# Side-chain replacements in a minibinder against a DUF1048 protein

The target was a DUF1048 domain-containing protein from unclassified Bacillota: MVEELMNRYWDMAMESGPDLEGFVKRAAAGEFGPVSRADITAFLREVEAITIANIETKASEGGVFARMKDEVIQETRAQINELIEKYGEM

The starting minibinder had 91 residues: SRRRRRRLRGIRGPVMIIRAGAFEIELVRDEDNRLVFIIRYYDDEEDGYSELYLNLQEFLYAIMVGDTGDEDGDPEEVSRKFRALRRFLRQ

Predicted starting complex, target first:
Amino acid sequence: MVEELMNRYWDMAMESGPDLEGFVKRAAAGEFGPVSRADITAFLREVEAITIANIETKASEGGVFARMKDEVIQETRAQINELIEKYGEM
Amino acid sequence: SRRRRRRLRGIRGPVMIIRAGAFEIELVRDEDNRLVFIIRYYDDEEDGYSELYLNLQEFLYAIMVGDTGDEDGDPEEVSRKFRALRRFLRQ
Repeated sequence: MVEELMNRYWDMAMESGPDLEGFVKRAAAGEFGPVSRADITAFLREVEAITIANIETKASEGGVFARMKDEVIQETRAQINELIEKYGEM
Repeated sequence: SRRRRRRLRGIRGPVMIIRAGAFEIELVRDEDNRLVFIIRYYDDEEDGYSELYLNLQEFLYAIMVGDTGDEDGDPEEVSRKFRALRRFLRQ
């Protein structure tokens, strides 16, 4: 399930722009078939992990982005946690 | 005092401002306390500064996947702005 949600999300992001909360709302509404709250949590944790790894990789290249790394990582974690509280399981 | 407290509540200063070359990026919080990225750059064709507003996911998408062949269906102007943003962030 997580792999399928990941593929669907990136396809949507490429076609109409990245809207993670909108995607999770649609998944929770059953638009992609039966998706449990545990599936949504696992998907969101995977998105978080990949995103943070990419941020750290980009920051290691230096430049302006490296100066905002900590703030962007903090915001990523906060937004993922908020979505898990709304649509997932703790 | 109340006047000082009212100013702090009514004015949300930027989280940070970064300037490099002809670019400026300002990070602010919106009404929902979510980060918003305001990118300002001088546009010779407009003879003035232009602004691009991105939320977190739009910002991350622009800098992490922008050259992977995602230009299909994208307006050329949008693709150029995202490429310019990526160059700026590497300054």

The site was largely helical. The binder's strands covered target Val64, Met68 and Val72 and reached acidic target Glu71, Glu75 and Glu82, while its second helix lay against target Pro18, Ile55 and Phe65. Below, residues belong to the binder unless assigned to the target.

All structures and outcomes were computed rather than measured, with binding changes reflecting how a structure prediction model scored each interface.

## Candidate 1

With p.Arg34Lys, p.Met64Phe and p.Gly69Ala, the candidate outperformed the start in silico and became the current lead. On strand 3, Lys34 kept the salt bridge to target Glu82, lost that to target Glu21 and escaped arginine's proximity to positively charged target Lys86. On helix 2, Phe64 met target Asn54, Ile55 and Lys58 as methionine had, perhaps fitting better with its rigid ring. Loop residue Ala69 gained contact with target Ser16. All three were carried forward, their contributions unresolved.

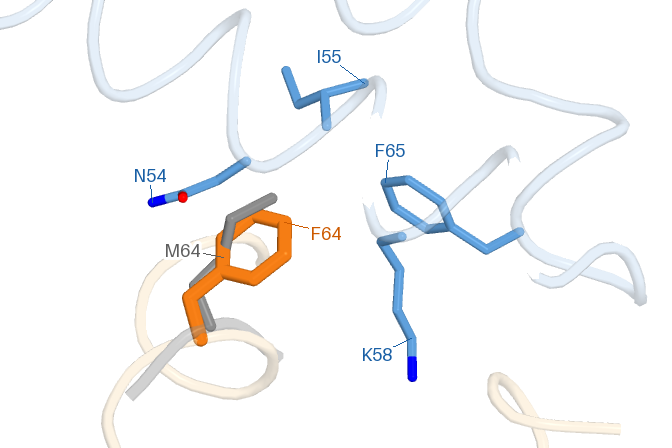
The p.Met64Phe replacement, with the old side chain gray, the new one orange and target Asn54, Ile55, Lys58 and Phe65 blue. These views use one predicted model apiece and draw its polar contacts as dashes; the description keeps to bonds found in a majority of the models.

## Candidate 2

Combining p.Met16Phe, p.Gln57Val and p.Glu58Val was predicted to be severely damaging, and the binder could not be placed reliably. Met16 on strand 1 had rested against target Met68 and Glu71, Gln57 against target Pro18 and Leu20, while Glu58 grazed that proline. Adjacent β-branched valines may have destabilized helix 2, or the ring at position 16 may have fitted poorly.

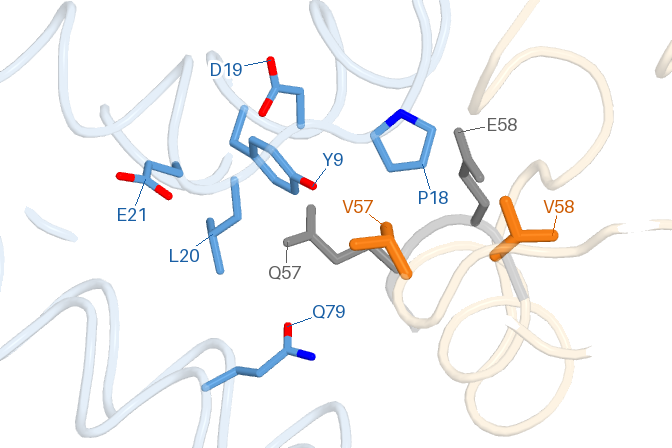
Replacements p.Gln57Val and p.Glu58Val, superimposed on the earlier pose near target Pro18, Leu20 and Gln79.

## Candidate 3

The candidate bearing p.Ile25Tyr and p.Phe37Trp ranked far lower, with no dependable binding arrangement. Ile25 on strand 2 had contacted target Met68, and Phe37 on strand 3 had covered target Val72. Both replacements added bulk, suggesting that the sheet had little spare room over this nonpolar patch.

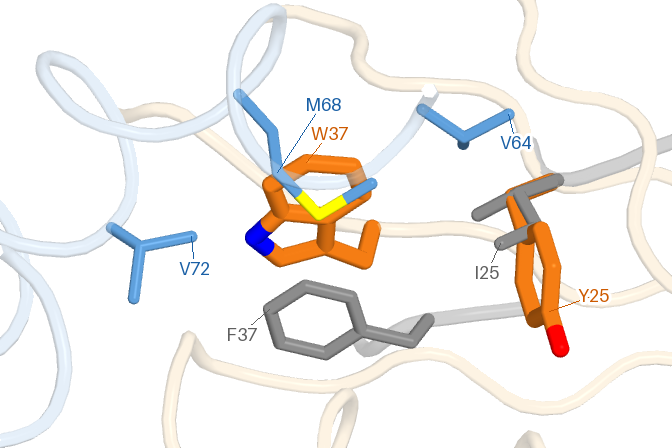
Replacements p.Phe37Trp and p.Ile25Tyr, overlaid on the earlier pose beside target Val64, Met68 and Val72.

## Candidate 4

After p.Ile18Glu and p.Leu35Asn, the modelled interface deteriorated sharply and its geometry became uncertain. Ile18 on strand 1 had nestled among target Val64, Arg67 and Met68. Leu35 on strand 3 had lain against target Glu75, also hydrogen-bonding to it through the backbone. Polar side chains are costly to remove from water, which could explain the loss at either position.

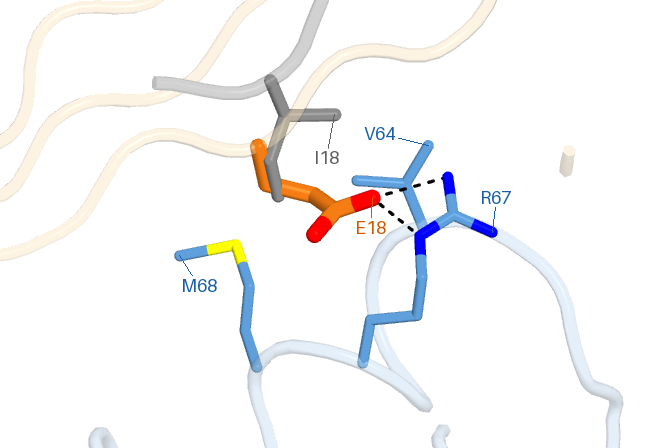
The p.Ile18Glu replacement beside target Val64, Arg67 and Met68.

## Candidate 5

Together, p.Gln57Leu and p.Phe59Ser were far inferior by the score and yielded no trustworthy complex. On helix 2, Gln57 had adjoined target Pro18 and Leu20, and Phe59 had engaged target Phe65 and Met68. Serine was probably too small and polar to cover that hydrophobic pair, although Leu57 could also have contributed.

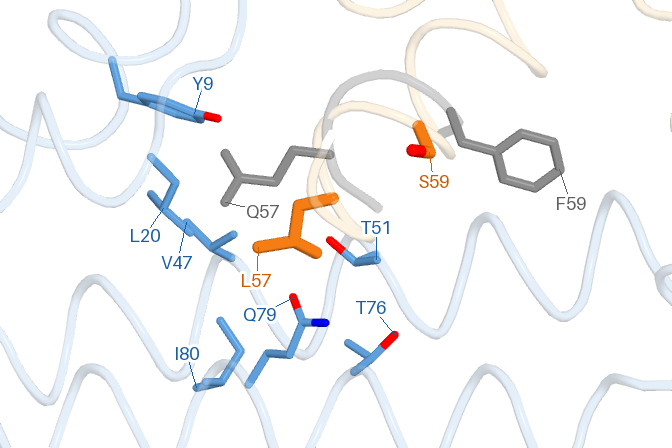
Replacements p.Gln57Leu and p.Phe59Ser, with target residues including Tyr9, Leu20, Thr76 and Gln79.

## Candidate 6

A candidate with p.Phe37Lys and p.Leu89Phe greatly underperformed in silico, leaving its placement unresolved. Lysine brought a charge to where Phe37 had covered target Val72, plausibly an expensive exchange. On helix 3, phenylalanine may also have crowded target Val64, the partner of Leu89.

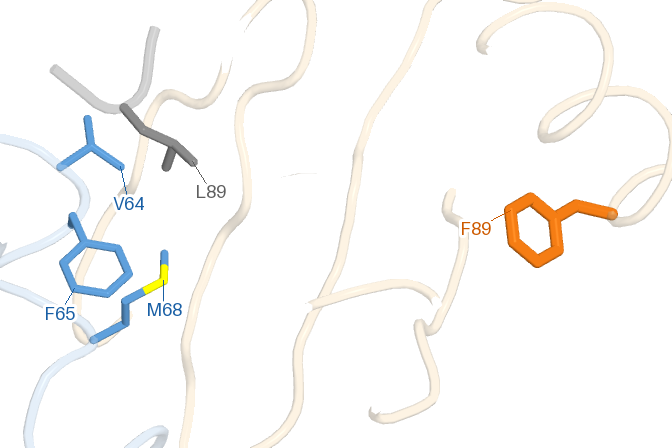
The p.Leu89Phe replacement, mapped onto the earlier pose near target Val64, Phe65 and Met68.

## Candidate 7

The pair p.Met16Trp and p.Asp70Asn ranked lower than the current lead. Trp16 retained target Met68, but both it and Val15 lost target Glu71, suggesting that the broad indole ring shifted strand 1. In the loop, Asn70 gave up the aspartate's contact with target Ser16.

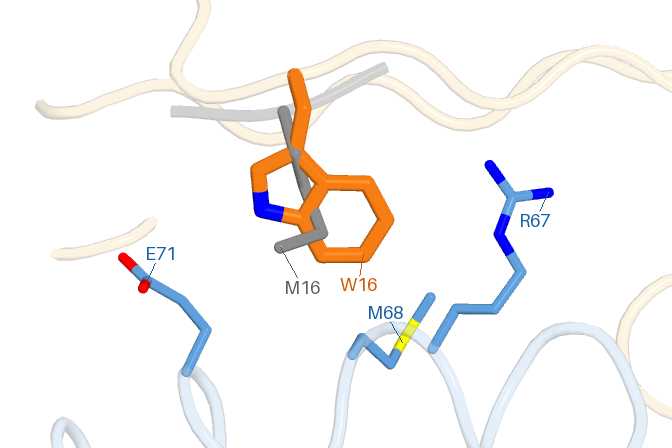
The p.Met16Trp replacement beside target Arg67, Met68 and Glu71.

## Candidate 8

Introducing p.Ile11Leu and p.Phe64Met made the modelled interface deteriorate. Position 11, on helix 1, had no consistent target partner in either form. The restored Met64 held target Asn54 but lost target Ile55 and Lys58. This pointed to a benefit from the aromatic ring, although an indirect effect of Leu11 remained possible.

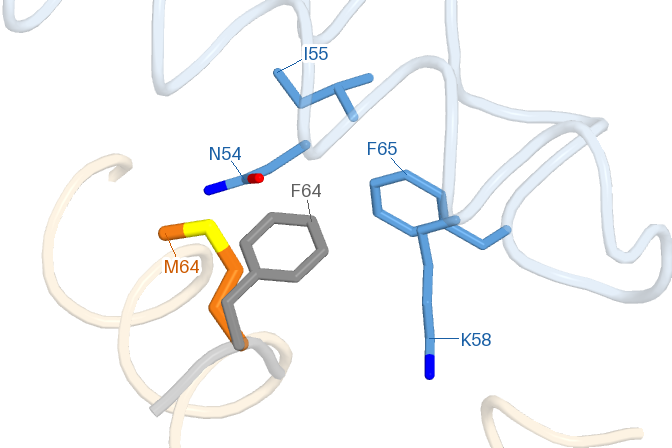
The p.Phe64Met replacement among target Asn54, Ile55, Lys58 and Phe65.

## Candidate 9

Replacements p.Arg29Glu and p.Phe59Ile were predicted to be highly damaging. Reversing the charge at position 29 on strand 2 removed salt bridges to target Glu71 and Glu75 and probably introduced repulsion. The smaller Ile59 no longer reached target Phe65 or Met68. Phe37 picked up that methionine, but Val15 lost target Glu71 and Phe64 lost target Lys58.

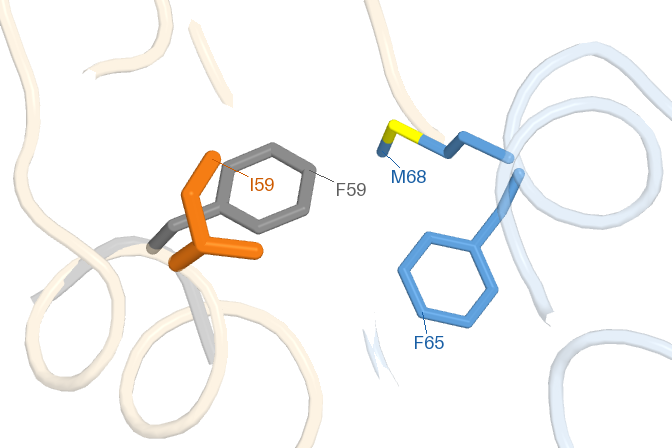
The p.Phe59Ile replacement with target Phe65 and Met68.

## Candidate 10

With p.Met16Ile and p.Phe59Tyr, the candidate was inferior by the score. Ile16 kept target Glu71 but lost target Met68, while Tyr59 kept that methionine but lost target Phe65. Isoleucine's shorter reach and tyrosine's hydroxyl may each have suited this hydrophobic patch poorly. New contacts elsewhere, including Val65 with target Trp10, did not compensate.

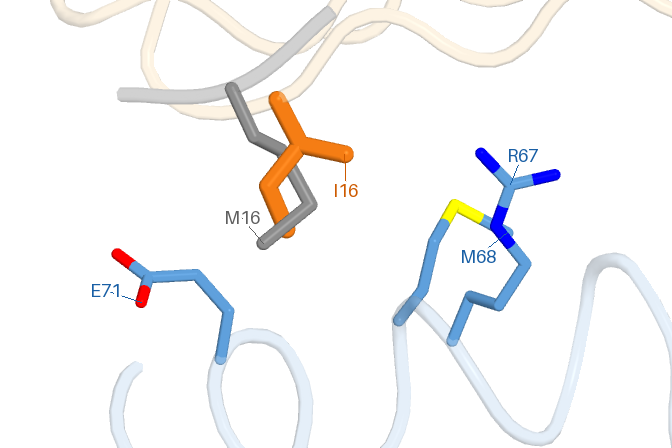
The p.Met16Ile replacement near target Arg67, Met68 and Glu71.

## Candidate 11

The combination of p.Ile18Thr and p.Lys34Gln underperformed in silico. Smaller and more polar than isoleucine, Thr18 retained target Val64 but lost target Arg67 and Met68. Neutral Gln34 could not form the salt bridge to target Glu82 and only skimmed that helix. Either loss could have outweighed a new contact between Leu27 and target Glu71.

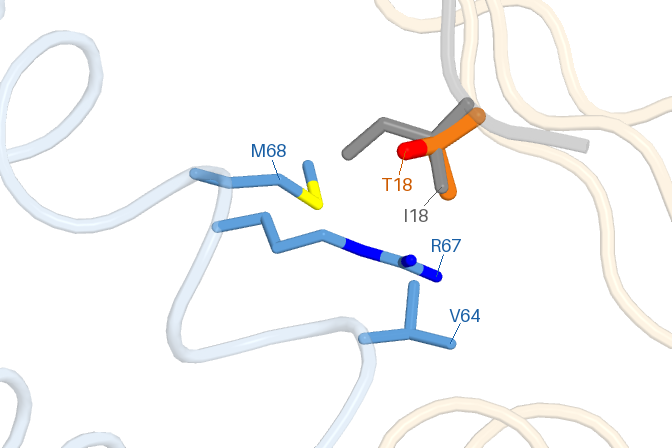
The p.Ile18Thr replacement beside target Val64, Arg67 and Met68.

## Candidate 12

Carrying p.Val15Leu, p.Lys34Arg and p.Leu89Ala, this candidate ranked lower. Leu15 on strand 1 only brushed target Glu71, where valine had sat closely, and the short Ala89 lost target Val64. Arg34 preserved the bridge to target Glu82 but again approached target Lys86, a possible source of repulsion.

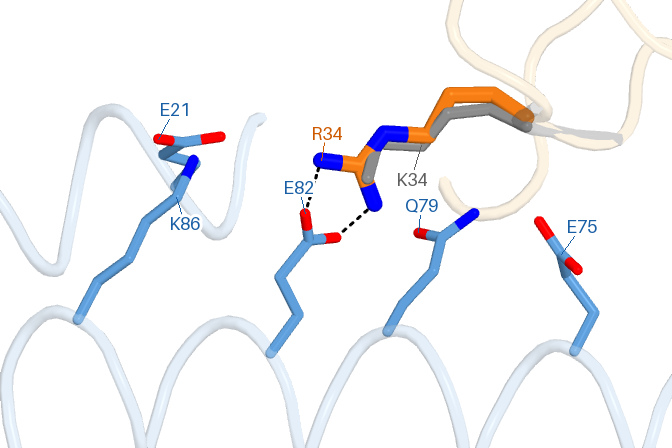
The p.Lys34Arg replacement, with target residues including Glu21, Glu82 and Lys86.

## Candidate 13

Following p.Arg29Met and p.Leu89Ala, the modelled interface deteriorated. Uncharged Met29 forfeited the salt bridges to target Glu71 and Glu75. Both Ala89 and Phe88 lost target Val64, although Phe23 gained it. Weaker charge pairing and looser packing of helix 3 were both plausible causes.

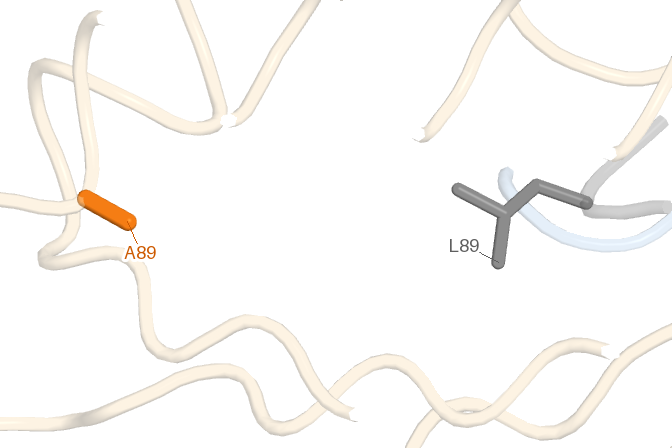
The p.Leu89Ala replacement, with the old binder overlaid on the new pose and no target residue near enough to draw.

## Candidate 14

Replacements p.Asn33Asp and p.Thr68Ile were predicted to be advantageous, and both entered the current lead. On strand 3, Asp33 grazed target Glu75 just as asparagine had. Loop residue Ile68 made a faint new contact with target Pro18, a reasonable nonpolar partner, while Ile18 lost target Met68. These small changes did not explain the gain.

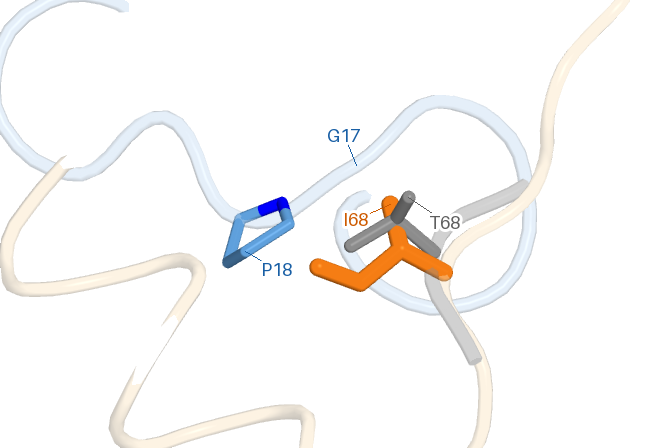
The p.Thr68Ile replacement near target Gly17 and Pro18.

## Candidate 15

The candidate with p.Phe64Leu and p.Gln91Ala ranked far lower than the new lead. Leu64 kept target Asn54 but lost target Ile55 and Lys58, suggesting that hydrophobicity without a ring was insufficient. Terminal Ala91 lost light contacts with target Gly63 and Val64. Nearby, Leu89 lost both its packing and its backbone hydrogen bond with target Phe65, so either replacement could have mattered.

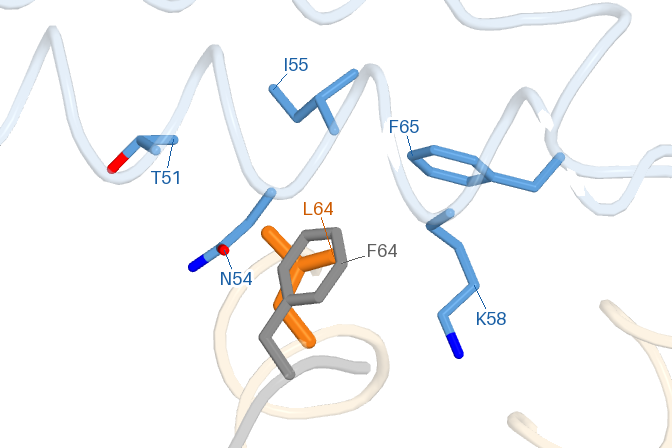
The p.Phe64Leu replacement among target Thr51, Asn54, Ile55, Lys58 and Phe65.

## Candidate 16

Pairing p.Leu60Tyr with p.Phe64Asn on helix 2 was markedly inferior by the score. Tyr60 kept target Thr51 and Ile55, added target Val72 and hydrogen-bonded to target Thr76. However, the small, polar Asn64 lost target Ile55 and scarcely reached target Asn54 and Lys58. Hydrogen bonds from Gln57 to target Gln79 and from Leu89 to target Phe65 also disappeared. The losses apparently outweighed tyrosine's added contacts.

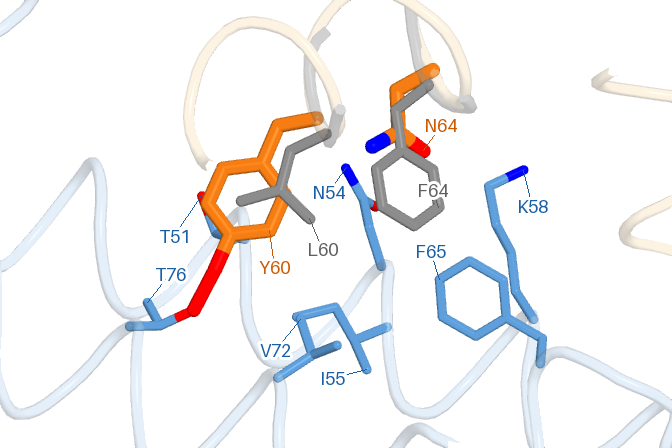
Replacements p.Leu60Tyr and p.Phe64Asn, with target residues including Asn54, Ile55, Val72 and Thr76.

## Candidate 17

With p.Tyr61Phe and p.Arg86Tyr, the binder underperformed in silico. Lacking the hydroxyl, Phe61 on helix 2 kept target Ala13 and Pro18 but exchanged target Trp10 for target Met14. Position 86 on helix 3 had no lasting target contact. Asp67 gained a salt bridge to target Lys58, yet Phe64 lost that lysine and Leu60 lost target Thr51, suggesting a less favorable seating of helix 2.

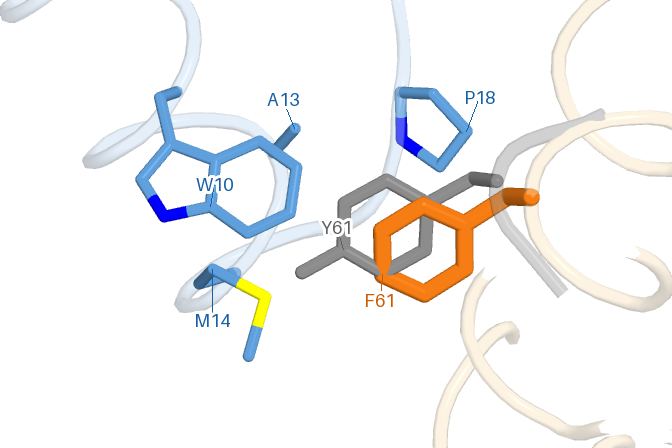
The p.Tyr61Phe replacement beside target Trp10, Ala13, Met14 and Pro18.

## Candidate 18

After p.Gly21Arg and p.Gly73Leu, the modelled interface improved, and both were carried forward. Neither loop position engaged the target consistently, before or after. Elsewhere, Ile18, Phe23 and Val65 gained target Met68, Val64 and Met14, respectively, while Gln57, Glu58 and Leu60 shed some packing. Replacing flexible glycines may have restrained the loops, but the contacts offered no direct explanation.

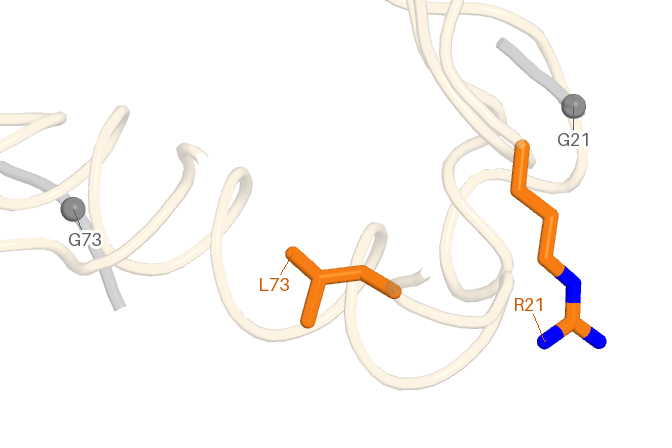
Replacements p.Gly21Arg and p.Gly73Leu, with no target residue close enough to appear.

## Candidate 19

Combining p.Ile17Val and p.Phe59Glu was predicted to be severely damaging, and no reliable complex emerged. Ile17 on strand 1 had only grazed target Arg67, whereas Phe59 had pressed against target Phe65 and Met68. A carboxylate facing those nonpolar residues was therefore the likelier cause.

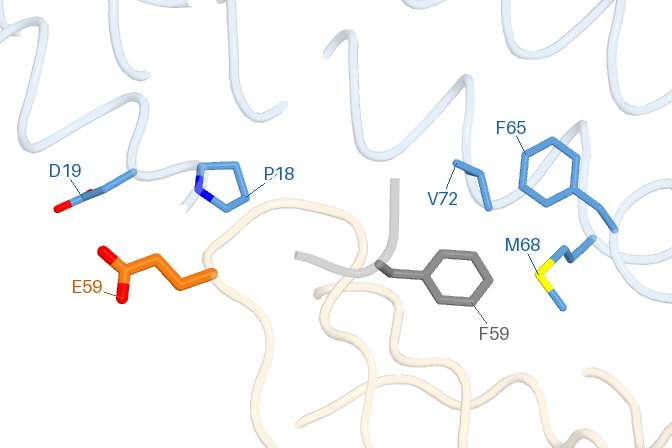
The p.Phe59Glu replacement, superimposed on the earlier pose near target Phe65, Met68 and Val72.

## The final design and the target's preferences

Candidate 18 was the best design and ranked far higher than the start, with a confidently predicted interface. It retained p.Gly21Arg, p.Asn33Asp, p.Arg34Lys, p.Met64Phe, p.Thr68Ile, p.Gly69Ala and p.Gly73Leu.

Its sequence was: SRRRRRRLRGIRGPVMIIRARAFEIELVRDEDDKLVFIIRYYDDEEDGYSELYLNLQEFLYAIFVGDIADEDLDPEEVSRKFRALRRFLRQ

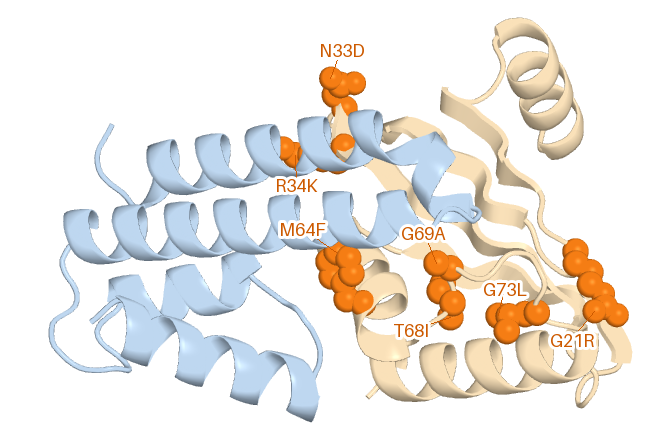
The final complex, with the target pale blue, the binder pale orange and side chains differing from the start as orange spheres.

Because replacements always came in groups, preferences at single positions remained inferences. The predictions favored a closely fitted hydrophobic surface over target Val64, Phe65, Met68 and Val72, supplied by binder Met16, Ile18, Ile25, Phe37 and Phe59. Along helix 2, they favored Leu60 and an aromatic Phe64 against target Ile55, with Gln57 and Tyr61 beside target Pro18. At the acidic edge, they favored positive charges, Arg29 for target Glu75 and Lys34 for target Glu82, alongside nonpolar Leu35.

The predictions argued against polar or charged side chains at binder positions 18, 35, 37 and 59, extra bulk at 16, 25 and 37, loss of positive charge at 29 or 34, a change in size at Leu89, and replacement of either Phe59 or Phe64.